The target is a type II toxin-antitoxin system RelE/ParE family toxin.

Target sequence: MICLSDFMAYSLKYNEKAKQEIKKHCKKNKEMEKVIRRKLRQIIENPFYFKPLRKPMQNLRRVHILKSFVLVYSIQEKDKTVTVELFKHHDEVYKF

Starting nanobody, numbered sequentially along the chain: EVQLVESGGGLVQAGGSLRLSCVASGIDLGYNLMAWYRQPPGNERDWVATILSTTIDYADSVKGRFTVSRDNAKNTLYLQMNSLEPEDTATYYCWDYFNKIWGQGTLVTVSS

Structure prediction before any mutation:
């Protein structure tokens, strides 16, 4: 019997420092807040939409926020949970 | 500046265990993309494990035998190595992906 649970969105969790960084930057920039909210909604509706990082980090996915920041998240498929792991300026991420 | 210092290597018999440490300064390990690599004698560095926050990934060759953990208060990353095999003989390095900094390495020798 096919369950209709596939219509349910994933739940969100945050790395605590990532949460603090997002709050800090959104306080200063309301456009960033709107973009992050839109991206997070997209992620919880389909966490596999955005591309994974390269091997060996293919279990992490990244999303650009405006032109300046990157948000990295992970998926716990068993629990139907997305965890926001990192929010950093793209210059810090591009160094790898 | 960012520095990474590995320790805990040594000589161990096959089937034995070791715990490696990587003490970091200049970064917050709990909010960085870190890895363990190893370099067997005469070979290139091989990826062992990666950690970001609570997400940890392992190379297939060490999965189930090696465990990464972190102590944020000491800003220290650990690699617990169990059921060691001679093929695990290598110099082990921690790596900071964002700053592109290696530690000096710690030698692990597994005798048969």
């Amino acid at each position: 019997m096919i369950c209709l649970s596939d219509f349910m969105a994933y739940s969100l969790k945050y790395n605590e420092k990532a949460k603090q960084e997002i709050k800090k930057h959104c306080k200063k920039n309301k456009e960033m807040e709107k973009v992050i909210r839109r991206k997070l909604r997209q992620i919880i509706e389909n966490p596999f939409y955005f591309k994974p990082l390269r091997k060996p980090m293919q279990n992490l996915r990244r999303v650009h926020i405006l032109k300046s920041f990157v948000l990295v998240y992970s998926i716990q498929e068993k629990d139907k949970t997305v965890t926001v792991e990192l929010f950093k300026h793209h210059d810090e991420v591009y160094k790898f | 500046e960012v520095q990474l210092v590995e320790s805990g290597g040594g000589l161990v018999q096959a089937g034995g265990s070791l715990r490696l440490s990587c003490v970091a300064s200049g970064i917050d390990l709990g909010y960085n993309l870190m890895a363990w690599y190893r370099q067997p004698p005469g070979n290139e560095r091989d990826w062992v494990a990666t950690i970001l926050s609570t997400t940890i990934d392992y190379a297939d060759s060490v999965k189930g035998r090696f465990t990464v953990s972190r102590d944020n208060a000491k800003n220290t990353l650990y690699l617990q190595m169990n059921s060691l095999e001679p093929e695990d003989t290598a110099t082990y390095y921690c790596w900071d992906y964002f700053n592109k900094i290696w530690g000096q390495g710690t030698l692990v020798t597994v005798s048969s």

Every structure and binding outcome here was predicted from modeled target-binder complexes, and none was measured.

The first candidate combined S53I in CDR2 with Y97N in CDR3. The binder's S53 had hydrogen-bonded to target N15 and E85, and its Y97 had rested on target M57. In this variant, the binder's predicted hold on the target was far weaker, so the starting design remained the parent. No reliable bound arrangement emerged. Isoleucine cannot make serine's side-chain hydrogen bonds and asparagine offers methionine little nonpolar surface, so either swap could have been responsible.

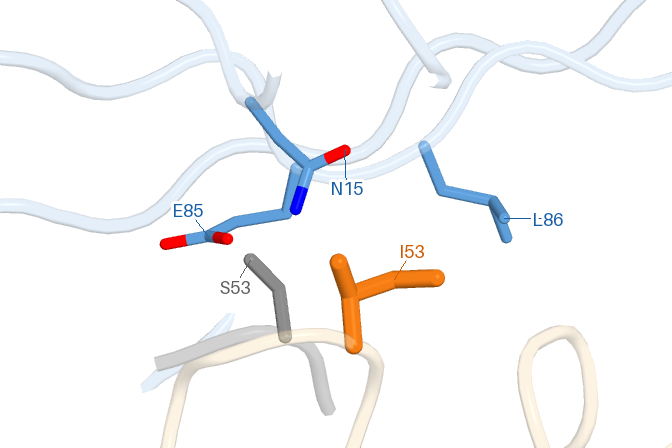
S53I is shown near target N15, E85 and L86, with the old side chain gray, the new one orange and target residues blue. Throughout, dashed lines are the polar contacts of just the one model drawn; the text goes by what most predictions agree on, which may be fewer bonds.

Next came F98N, replacing a CDR3 ring that lay against target L86, K88, V93 and F96. The thing to know about F98N is that it weakened the predicted interaction, and it was dropped. The model could not place the binder with confidence. A polar amide probably suited this largely greasy patch poorly.

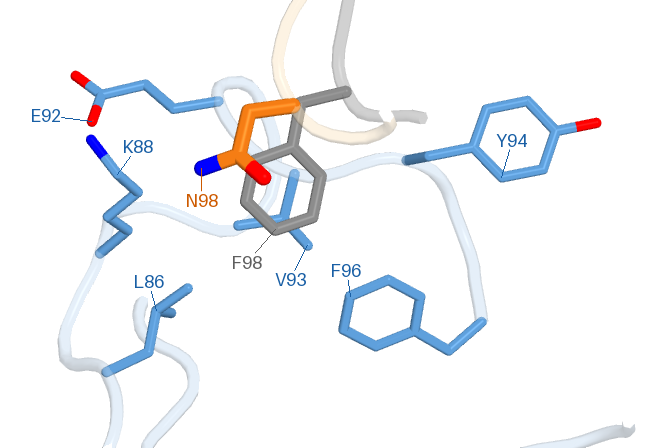
F98N is shown with target L86, K88, V93 and F96.

F98Y added a hydroxyl to that same ring beside target L86 and V93. The modeling suggested that it loosened binding relative to the parent, which stayed in place. Again the docking was uncertain. Since the ring was still there, the likely trouble was fitting a polar group into this spot.

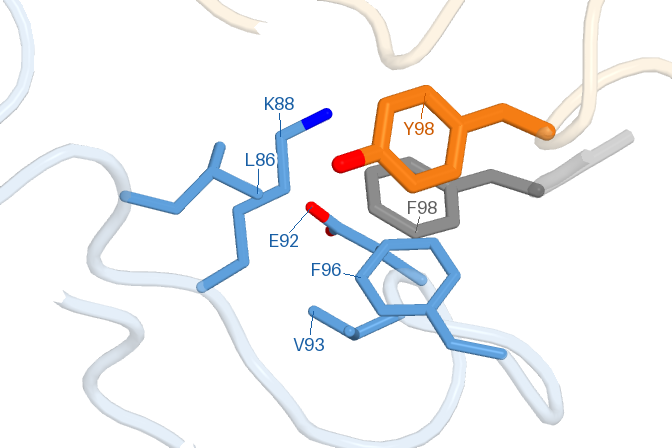
F98Y is shown with target L86, K88, V93 and F96.

Y31R changed a CDR1 tyrosine that touched target K17, A18, E21, L86 and K88 and hydrogen-bonded to the backbone of F87. The predicted binding call was a large loss, and the tyrosine stayed. No dependable complex was found. Arginine presumably gave up the ring's broad packing while bringing positive charge close to the target's lysines.

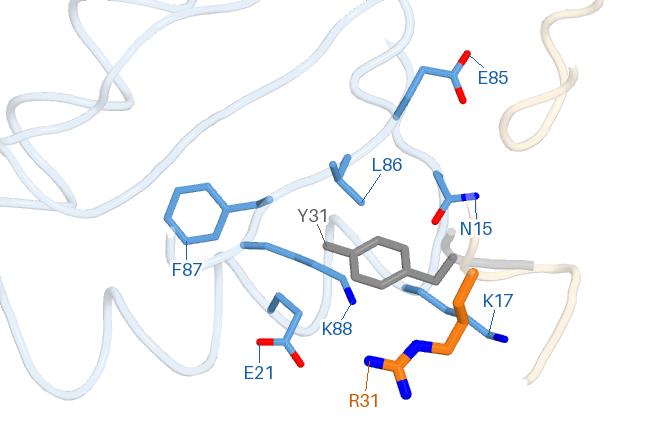
Y31R is shown among target K17, E21, L86, F87 and K88.

D57R replaced a CDR2 aspartate that sat against target N59 and hydrogen-bonded to it. With this swap, the binder's modeled hold was stronger, and the candidate became the parent. R57 kept the N59 contacts and added a hydrogen bond to the backbone of target P56. Elsewhere, binder Y97 reached target L53, while binder T55 lost its bond to S74. Longer reach may have helped, as may removing a negative charge, though the P56 bond did not appear in every later model.

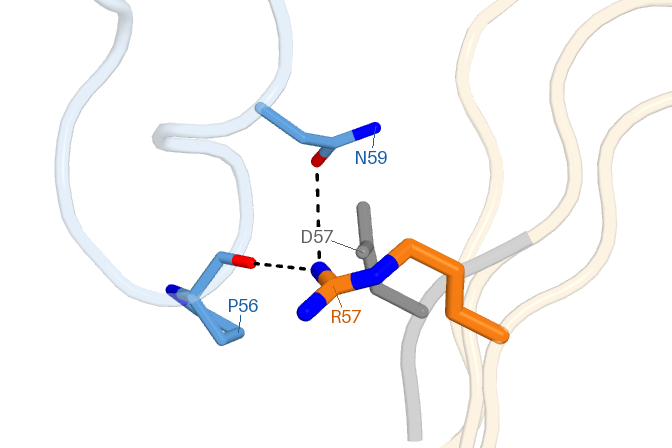
D57R is shown beside target P56 and N59.

F98N was then tried on this parent, where F98 only grazed target V72 and Y94. It weakened the predicted interaction and was not kept. N98 brushed target L86, K88 and E92 through Y94, while binder T50 lost its contact with M57 and binder Y97 lost L53. With the ring so lightly engaged beforehand, the cost may have come from unsettling its neighbors.

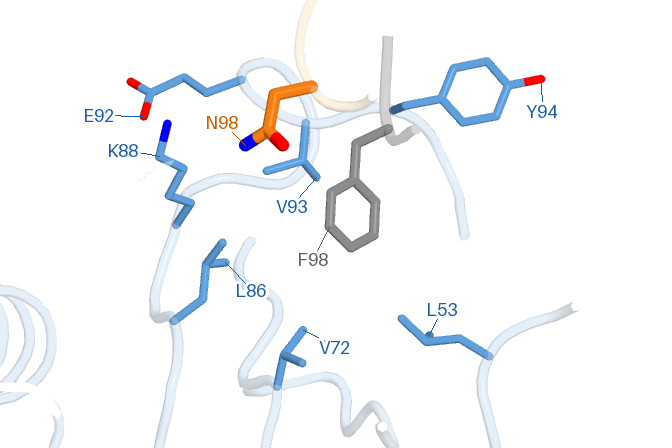
F98N is shown near target V72, L86, K88, V93 and Y94.

S53N changed a binder serine that now hydrogen-bonded only to target N15. The modeled complex suggested tighter binding than the parent's, so the swap was carried forward. N53 leaned on N15 and hydrogen-bonded to both the side chain and backbone of target E85. An amide reaches farther than a hydroxyl and can both donate and accept, which likely suited this exposed stretch of strand.

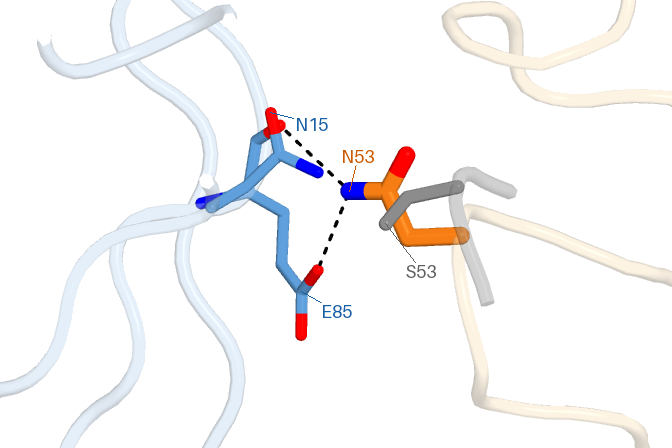
S53N is shown with target N15 and E85.

The next candidate paired N53L with R57H, changing the asparagine bonded to target E85 and the arginine resting on target N59. The predicted call was a heavy loss, and both swaps were discarded. The binder had no trustworthy placement. Leucine is about the size of asparagine but cannot form its hydrogen bonds, a plausible cause, although the histidine's share was not isolated.

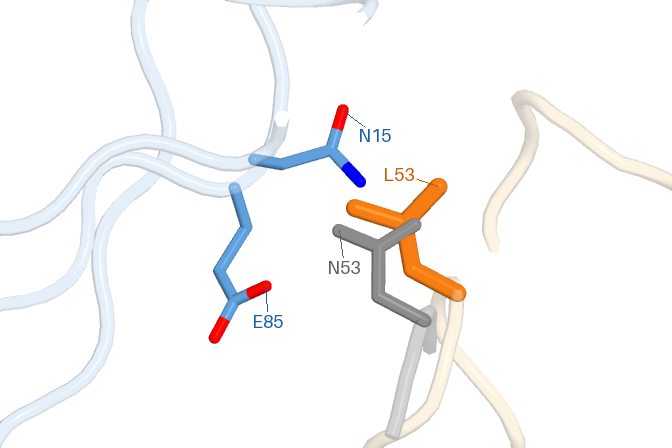
N53L is shown with target N15 and E85.

R57N and Y97F came together, with binder R57 lying on target N59 and binder Y97 on target L53 and M57. In this variant, the predicted hold was essentially unchanged, and the parent stood. N57 still touched N59, and F97 covered target P56 and M57. Binder T55 gained a bond to E85 and F98 met K88, while binder L33 and T50 lost packing. Neither the arginine's charge nor the tyrosine's hydroxyl looked essential, unless the swaps offset each other.

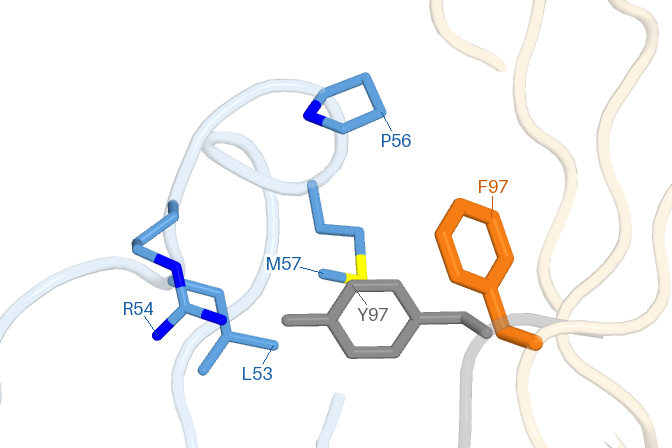
Y97F is shown with target L53, R54, P56 and M57.

L52P altered a CDR2 leucine nestled against target L60, E85 and L86. It left the predicted interaction about where it was and was not adopted. Proline merely skimmed L60, and binder N53 lost its side-chain bond to E85. However, binder L33 picked up L86, binder Y37 picked up P56, and the Y31 backbone bonded to target K88, which may have compensated.

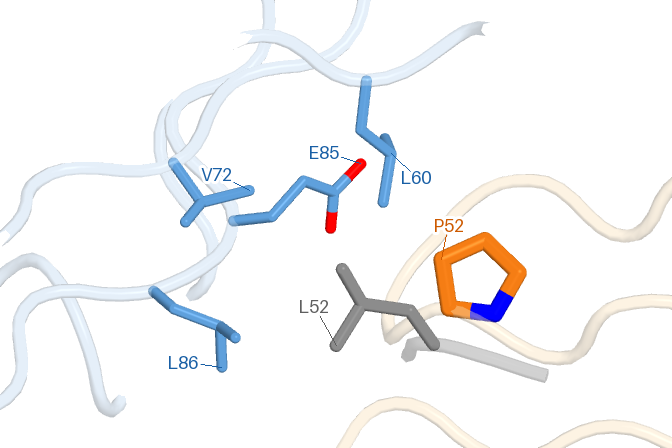
L52P is shown with target L60, V72, E85 and L86.

The following candidate carried T54V, T55R, Y97F and K100N. Binder T54 and K100 had no consistent partners, T55 lightly touched target N59 and E85, and Y97 lay on target L53 and M57. The modeled complex suggested tighter binding, and all four swaps entered the parent. R55 formed a salt bridge with target E85, hydrogen-bonded to S74 and T83, and lay against Q76. F97 added target R54 to its contacts, while V54 and N100 stayed unengaged. A long, positive side chain stretching across the polar strands was the most plausible contributor, but it was not tested alone.

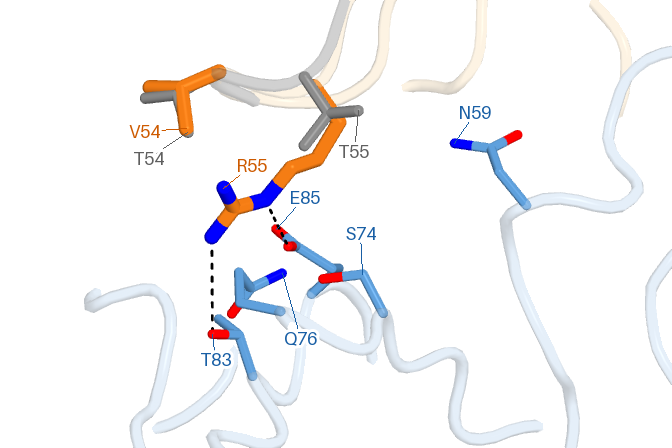
T55R and T54V are shown near target S74, Q76, T83 and E85.

F98N returned alongside N99R. Binder F98 now pressed on target L86 and V93, and binder N99 just reached target E92. The predicted call was a large loss, so the parent was retained. No convincing complex formed in the model. The earlier candidates made N98 the likelier culprit, though this pairing could not separate the two.

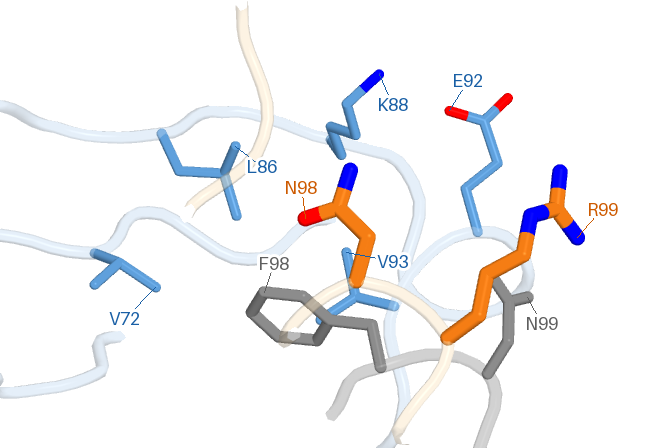
F98N and N99R are shown near target L86, K88, E92 and V93.

F98N alone then replaced that same ring on target L86 and V93. The binder's predicted hold was far weaker, and the swap was dropped. N98 packed only against target K88. Despite some new CDR2 contacts, binder T50 left M57 and binder N53 lost its bond to the E85 backbone. The amide apparently gave up nonpolar contact without earning a hydrogen bond, and it was enough to cause a large loss without N99R.

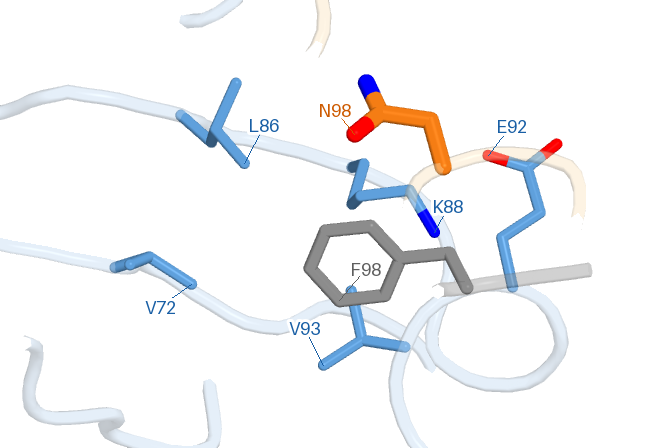
F98N is shown with target L86, K88, E92 and V93.

W95Q was combined with N99R, changing a CDR3 tryptophan that touched target M57 and the asparagine at the edge of target E92. The pair strengthened the predicted interaction and became the parent. Q95 had no stable partner, and R99 only skirted target E92 and Y94, so direct contacts did not explain the gain. Removing the bulky ring may have let the binder settle differently: its Y31 backbone bonded to target K88, its L52 reached L86, and its F98 took over target L53 from F97.

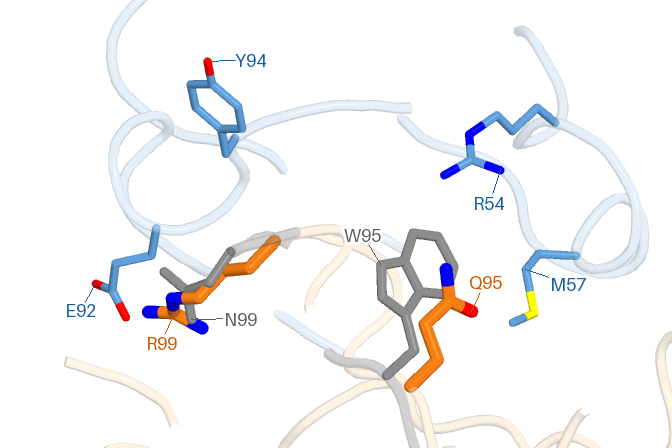
N99R and W95Q are shown near target R54, M57, E92 and Y94.

R55N and R99N together replaced the arginine that spanned target S74, Q76, T83 and E85 and the one hovering near target E92. The modeled complex suggested looser binding, so both arginines stayed. N55 kept only a hydrogen bond to E85, N99 made glancing contacts, and the recently gained Y31 and L52 contacts vanished. Losing the reach and salt bridge of R55 was the likelier cause, though position 99 may have contributed.

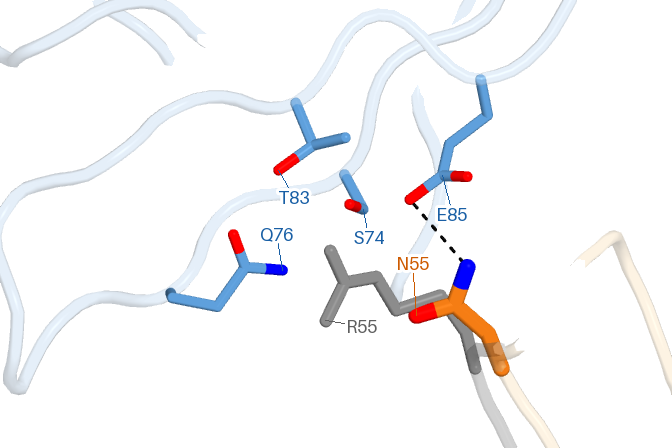
R55N is shown with target S74, Q76, T83 and E85.

F98G removed the binder side chain that lay on target L53, L86 and V93. The predicted binding call was a gain, and the swap was kept. The backbone of G98 hydrogen-bonded to the backbones of target Y94 and K95. Binder R99 formed a salt bridge with E92, binder L33 met F96, and binder Y31 packed on E21. Glycine probably let CDR3 lie close against the target's tail, whereas asparagine and tyrosine had kept a side chain in the way and added a polar group. It was tested only with Q95 and R99 present, so the benefit may depend on them.

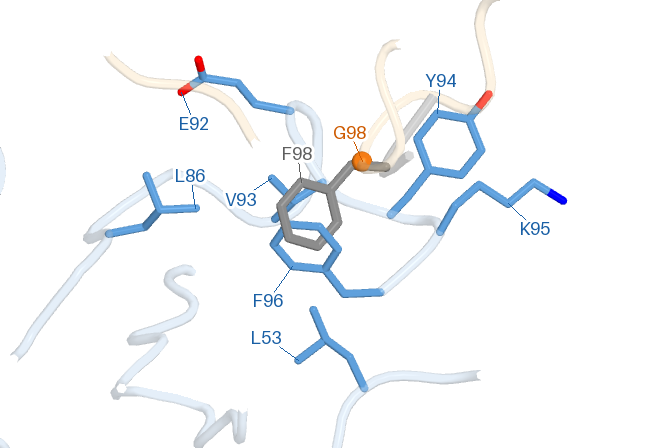
F98G is shown with target L53, L86, V93, Y94 and K95.

That candidate was the best overall, with a confidently modeled interface and far stronger predicted binding than the start. It carried S53N, T54V, T55R, D57R, W95Q, Y97F, F98G, N99R and K100N.

Final sequence: EVQLVESGGGLVQAGGSLRLSCVASGIDLGYNLMAWYRQPPGNERDWVATILNVRIRYADSVKGRFTVSRDNAKNTLYLQMNSLEPEDTATYYCQDFGRNIWGQGTLVTVSS

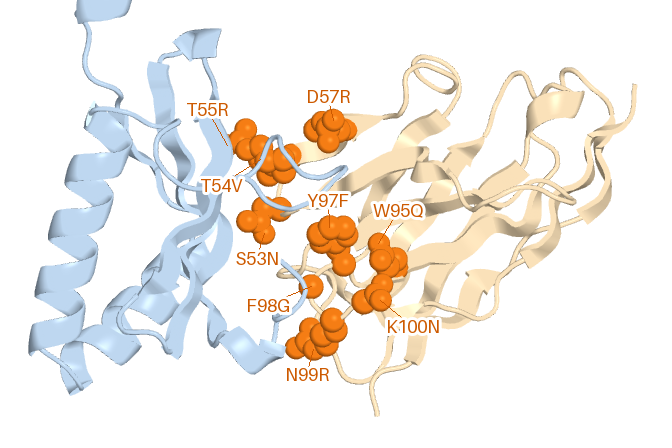
The whole final complex is shown with the target pale blue, the binder pale orange and the side chains that differ from the start as orange spheres.

For this target, the predictions favored keeping binder Y31 against target K17, A18, E21 and K88, with its hydrogen bond to the F87 backbone. In CDR2, they favored polar side chains with enough reach: N53 for target E85, R55 for E85 and the surrounding S74, Q76 and T83, and R57 for the P56 to N59 loop, where asparagine also seemed tolerable. Between these sites, binder L33, W47, T50, L52 and an aromatic ring at 97 covered the nonpolar surface of target P56, M57, L60, L86 and F96.

In CDR3, the models preferred glycine at 98 for backbone pairing with the target's tail, next to an arginine at 99 facing E92. They disfavored asparagine or tyrosine at 98 and arginine at 31. Greasy residues at 53 and a short side chain at 55 also looked worth avoiding, although that evidence came from combined swaps.